Interviewer: We have a nanobody and its target, Msr2443 protein from Mesorhizobium, possibly just one domain of it.

Target: MSEPTVAQATESIYASLRADNADIDVHIATLKAALAREGTKQAVFDPTKLAQNNRQGRKLMQAYFRQRGVSVSFSN

Starting design: QVQLQESGGGLVQPGGSLRLSCAASGDISSIDVMGWYRQSPGKQRELVATIESNGYTDHVYSVKGRFTISRENAKNAWYLQMNSLKPEDTGVYYCHALLSRFRQSWGQGTQVTVSS

Backbone model:
């Protein structure tokens, strides 16, 4: 059984956001571990898949994830 | 379970200053990010400034250099110092908390009116 990839952990974040943030902090920790294993510095999210697709929501997401050790950027 | 109450709004002339206060009660330890938002007549509520638990602050471009968000840990209070106020700053200002589990809490709002 392999550990989740960055891509898989990212998909779990999208699913959590759609499910009223169910287990969001667990999924962020999983993403952090995946980033470390892959040597990736930032998690990249598609803003069209976020529950709140606007500048305000993106800034809140960045701040929340940063507090938990995950740097977030957004794709075009 | 965080309650937020704003104060300090009012009527002020262009170029004037106001200091908004936000008092928080309840599960204060769950607060990750505090923020100020504003809603002008006929417009959507917009972010003004944020402060993270580690002290990092961010301000939107239109208020940068004029507004400063800060906090006073001893009082569980956050502030928005607003200088060089302009008529376009008129609106209802809301205190906002981003909490654990990515939840949010809002204050009731305080009116700021910048007019001659």
């Amino acid at each position: 059984m392999s550990e989740p990839t960055v891509a898989q952990a990212t998909e779990s974040i999208y699913a959590s956001l759609r499910a009223d943030n169910a287990d969001i902090d667990v999924h962020i920790a999983t993403l952090k571990a995946a980033l470390a294993r892959e040597g990736t510095k930032q998690a990249v999210f598609d803003p069209t898949k976020l529950a709140q697709n606007n500048r305000q929501g993106r800034k809140l997401m960045q701040a929340y994830f940063r507090q938990r050790g995950v740097s977030v950027s957004f794709s075009n | 379970q965080v309650q937020l109450q704003e104060s300090g709004g009012g009527l002020v002339q262009p170029g004037g200053s106001l200091r908004l206060s936000c008092a928080a009660s309840g599960d204060i330890s769950s607060i990750d990010v505090m923020g100020w938002y504003r809603q002008s007549p006929g417009k959507q509520r917009e972010l003004v400034a944020t402060i993270e638990s580690n002290g990092y602050t961010d301000h939107v471009y239109s208020v940068k250099g004029r507004f400063t968000i800060s906090r006073e840990n001893a009082k569980n209070a956050w502030y928005l110092q607003m200088n060089s106020l302009k008529p376009e700053d008129t609106g209802v200002y809301y205190c906002h908390a981003l909490l654990s589990r990515f939840r949010q809490s809002w204050g009731q709002g305080t009116q700021v009116t910048v007019s001659s």

How does it sit?

Designer: Mostly against a helical stretch of the target. In CDR3, the binder's Leu98 and Phe102 lie against target Leu60 and Tyr64. Binder Asp32, Glu52 and Asp58 form salt bridges with target Arg68, Arg66 and Lys59, respectively. Numbering runs sequentially along each chain, without an antibody scheme. All structures and binding effects here are computed, not measured.

Interviewer: In the first round, how is predicted binding affected by L98G?

Designer: Very negatively. Binder Leu98 rests on target Leu60 and Tyr64, and with glycine no reliable pose emerges. Removing the side chain probably leaves a hole in a hydrophobic contact.

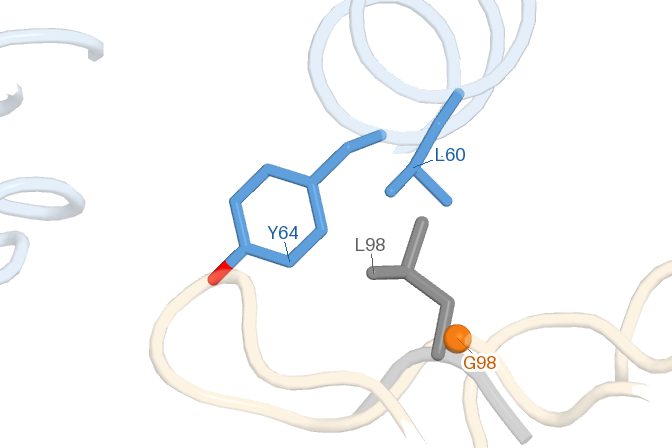
L98G beside target Leu60 and Tyr64, with old side chains gray, new ones orange and target residues blue in the close-ups. Throughout, dashed lines are the polar contacts of just the one model drawn; the discussion ignores those that don't recur across predictions.

Interviewer: Does F102D reduce the predicted hold on the target?

Designer: Yes, greatly. Binder Phe102 nestles among target Leu17, Asn21, Leu60, Met61 and Tyr64, while its backbone hydrogen-bonds to Asn21 and Tyr64. The aspartate variant has no convincing placement, plausibly because a small, charged group suits this largely greasy pocket poorly.

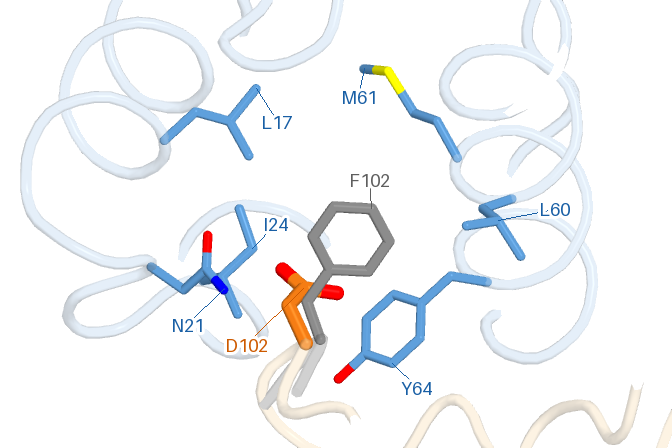
F102D laid onto the earlier pose, among target Leu17, Asn21, Leu60, Met61 and Tyr64.

Interviewer: What is the expected binding consequence of E52S?

Designer: Decline. Binder Glu52, in CDR2, touches target Ala63 and pairs with Arg66. Serine is short and uncharged, and only grazes target Gln67. Binder Asp32 gains contact with that glutamine, apparently too little to replace the salt bridge.

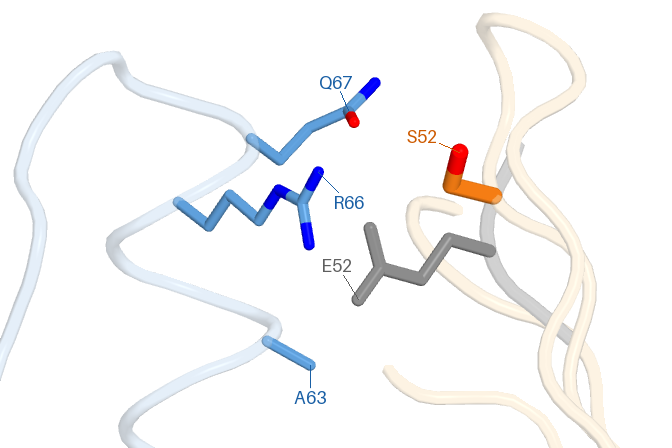
E52S with target Ala63, Arg66 and Gln67.

Interviewer: Is E52M/L99F/R101L predicted to bind more tightly or more loosely than the running best?

Designer: Far more loosely, with no dependable pose. The binder gives up the acid facing target Arg66 and changes two CDR3 residues: Leu99, which brushes target Tyr64, and Arg101, whose backbone bonds to target Asn21 and Tyr64. The lost charge may contribute, but the three effects can't be separated.

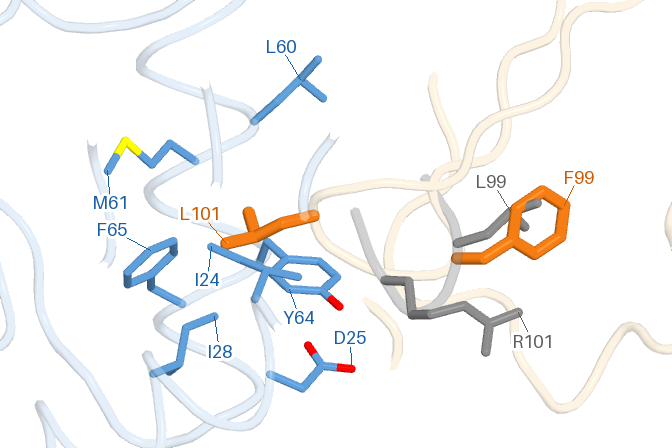
R101L and L99F laid onto the earlier pose, near target Ile24, Asp25, Met61 and Tyr64.

Interviewer: What does E52G do to modelled binding?

Designer: It weakens it. Glycine has no side chain to reach target Ala63 or Arg66, and the pose is uncertain. Taken with serine, this suggests that the glutamate's reach and charge are useful.

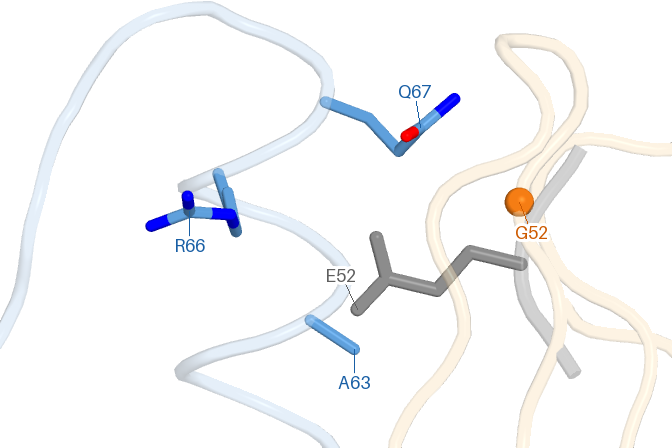
E52G with target Ala63, Arg66 and Gln67.

Interviewer: Does Y56R loosen the predicted hold?

Designer: No, it becomes firmer, and this is the new running best. In CDR2, binder Tyr56 hardly meets target Arg66, whereas arginine lies against it. Binder Asp32 also gains contact with target Gln67. Two nearby positive charges would ordinarily repel, but arginines can stack their flat ends, and binder Glu52 may offset the charge. That explanation is tentative.

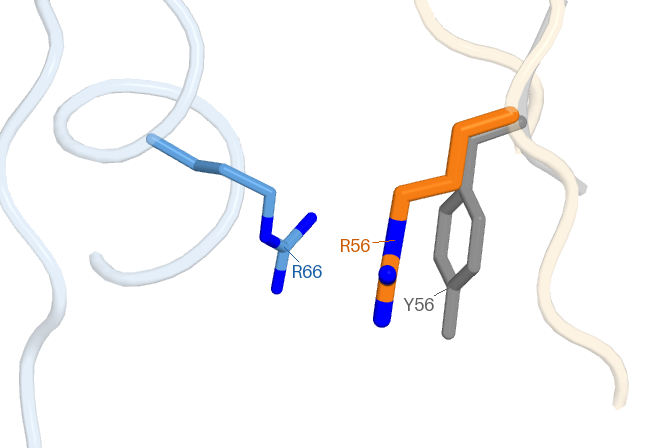
Y56R beside target Arg66.

Interviewer: A verdict on the predicted effect of R101P/F102W/R103K on binding?

Designer: Decline. Proline loses binder Arg101's backbone bonds to target Asn21 and Tyr64. Tryptophan keeps Phe102's backbone bonds and reaches target Ile24 and Phe65, but leaves Leu17 and Leu60. Lysine fails to keep binder Arg103's salt bridge with target Asp20. Binder Ser100 gains hydrogen bonds to target Asp25 and Arg68, but the package still falls short, and no single mutation can be blamed.

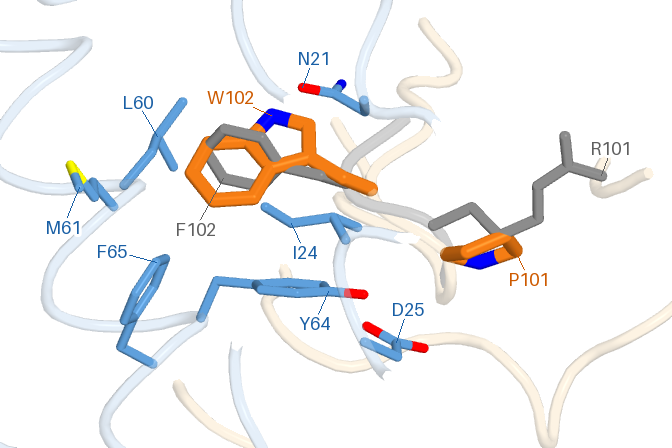
F102W and R101P near target Asn21, Ile24, Asp25, Met61, Tyr64 and Phe65.

Interviewer: Should we expect L99W to bind more tightly or more loosely than the running best?

Designer: Neither; it is predicted to bind about as well. Like leucine, the binder's tryptophan only skims target Tyr64, so its bulk seems to add little. Contacts elsewhere come and go, and we keep Leu99.

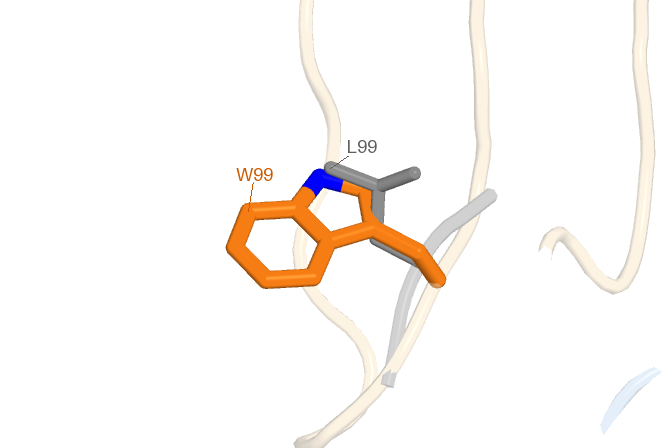
L99W, with no target residue close enough to be drawn.

Interviewer: How does predicted binding respond to L98A?

Designer: It falls sharply, and no trustworthy pose remains. Alanine's methyl group probably can't span the space that binder Leu98 fills against target Leu60 and Tyr64. Since glycine fares similarly, missing hydrophobic bulk is a likelier cause than backbone flexibility alone.

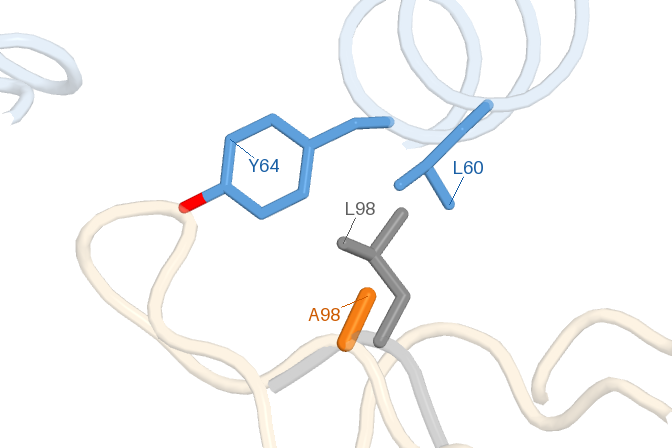
L98A beside target Leu60 and Tyr64.

Interviewer: Is the modelled hold reduced by D58N?

Designer: Yes, by a lot. Binder Asp58, in CDR2, pairs with target Lys59, while asparagine finds no lasting partner. The binder's framework also loses contacts, from Arg45 to target Gln56 and from Leu47 to target Lys59. Aspartate and asparagine are almost the same shape, which points to the charge as what matters.

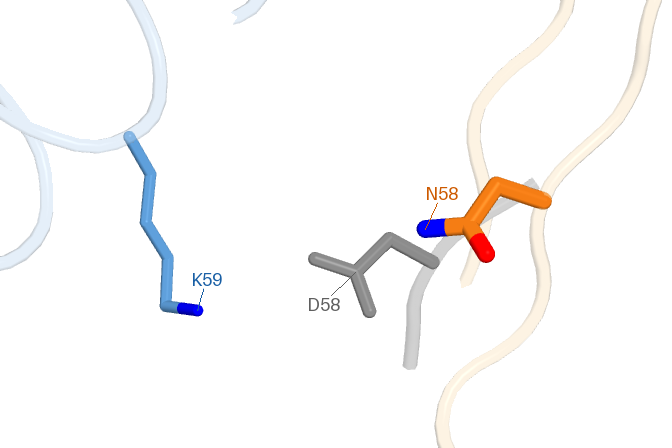
D58N beside target Lys59.

Interviewer: Sum up the expected binding effect of L99S.

Designer: Decline. Binder residue 99 only brushes target Tyr64 either way, so its direct contacts don't explain this. Elsewhere, binder Leu47 gains target Gln56 and binder Asp32 loses target Gln67. Since tryptophan is tolerated, a sizeable hydrophobic residue may help support the loop.

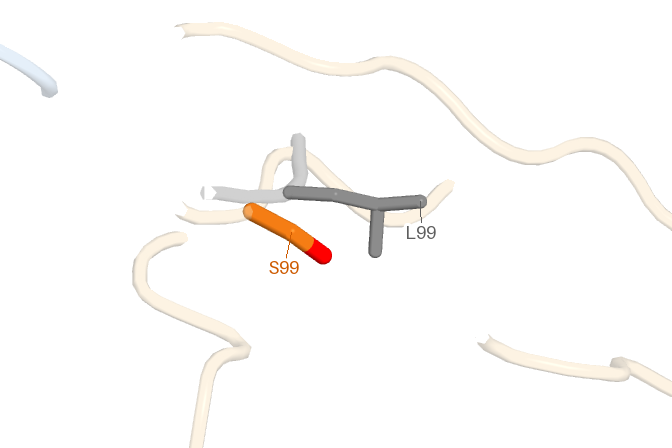
L99S, with no target residue near enough to be shown.

Interviewer: Against the running best, is R103L predicted to be tighter or looser?

Designer: Looser. Binder Arg103 forms a salt bridge with Asp20, in a target loop, and leucine makes no stable contact. Lysine also missed that bridge in the earlier combination, so arginine's reach and broad charged tip may both count.

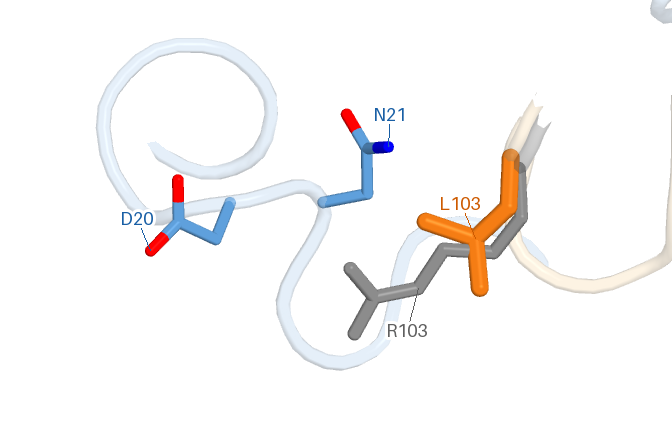
R103L near target Asp20 and Asn21.

Interviewer: How is computed binding affected by R56F/L98Y/R103P?

Designer: Very negatively; the binder can't be placed with confidence. It loses the arginines facing target Arg66 and Asp20, and a larger, more polar tyrosine replaces the leucine on target Leu60 and Tyr64. Any of these could hurt, so this round doesn't isolate tyrosine's effect.

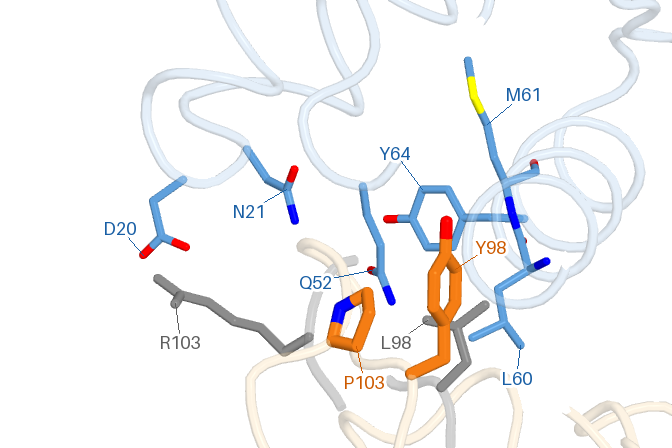
L98Y and R103P near target Asp20, Asn21, Leu60 and Tyr64.

Interviewer: Does N54F weaken the predicted hold?

Designer: No, it is about unchanged. Either side chain at this CDR2 position makes only glancing contact with target Gln67, so the ring seems to find little to bury against. Binder Leu47 picks up target Gln56, but we keep Asn54.

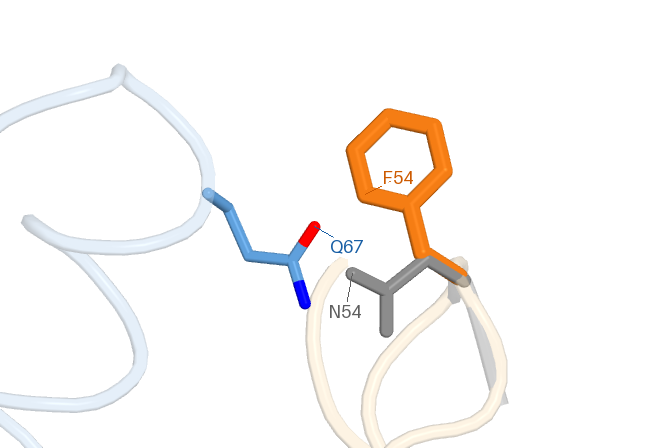
N54F beside target Gln67.

Interviewer: And a verdict on the modelled binding consequence of R101G?

Designer: Improvement. It joins Y56R in the running best. Binder Arg101 bonds to target Asn21 and Tyr64 through its backbone, and glycine keeps just the bond to Tyr64. Binder Leu47 gains contact with target Gln56, while other contacts slip away, so the contacts don't readily explain the gain. Glycine may let the loop settle more comfortably, a freedom that the leucine and proline in earlier combinations lack.

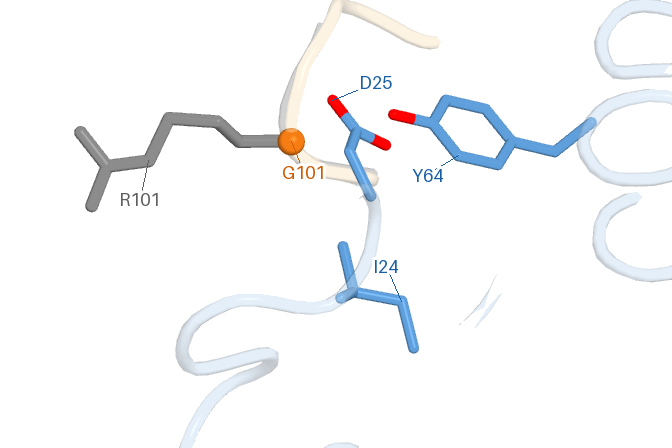
R101G near target Ile24, Asp25 and Tyr64.

Interviewer: Is D32A/L99I/Q104N expected to bind more tightly or more loosely than the running best?

Designer: More tightly, so all three are carried forward. In CDR1, binder Ala32 gives up aspartate's salt bridge with target Arg68 and backbone bond to Gln67, but lies against Tyr64 and Gln67. Binder Ile99 still only grazes target Tyr64, and binder Asn104 loses glutamine's faint contacts with target Gln52 and Leu60. Meanwhile, binder Val33 meets target Ala63, and the backbones of binder Leu47 and Gly101 bond to target Gln56 and Asp25, respectively. The binder may be seating itself better, though no one mutation can take the credit.

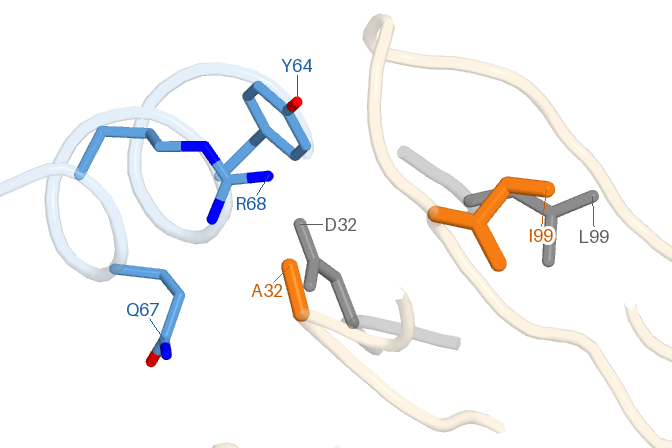
D32A and L99I with target Tyr64, Gln67 and Arg68.

Interviewer: Which design is best overall?

Designer: The one carrying D32A/Y56R/L99I/R101G/Q104N. It is predicted to bind far better than the start, with a confidently modelled interface.

Final design: QVQLQESGGGLVQPGGSLRLSCAASGDISSIAVMGWYRQSPGKQRELVATIESNGRTDHVYSVKGRFTISRENAKNAWYLQMNSLKPEDTGVYYCHALISGFRNSWGQGTQVTVSS

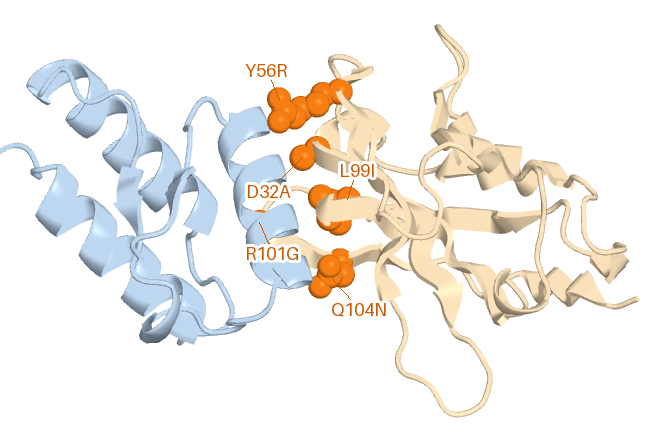
The whole final complex, with the target pale blue, the binder pale orange and side chains that differ from the start as orange spheres.

Interviewer: What does this target want from a binder?

Designer: The predictions favor a hydrophobic center flanked by charge pairs. The center is binder Leu98 on target Leu60 and Tyr64, with binder Phe102 in the pocket that also includes target Leu17 and Met61. Around it, they favor binder Glu52 for target Arg66, binder Asp58 for target Lys59, and binder Arg103 for target Asp20. Binder Ser53 and Ser100 add hydrogen bonds to target Gln67 and Arg68, though neither is varied here.

They also favor arginine over tyrosine at binder position 56, glycine over arginine at 101, and a sizeable hydrophobic residue at 99. Alanine at 32 works within its combination, so not every salt bridge appears essential. On the binder, the changes to avoid are shrinking Leu98, putting an acid at 102, and removing the charge at 52, 58 or 103, while extra aromatic bulk at 54 or 99 brings no predicted gain.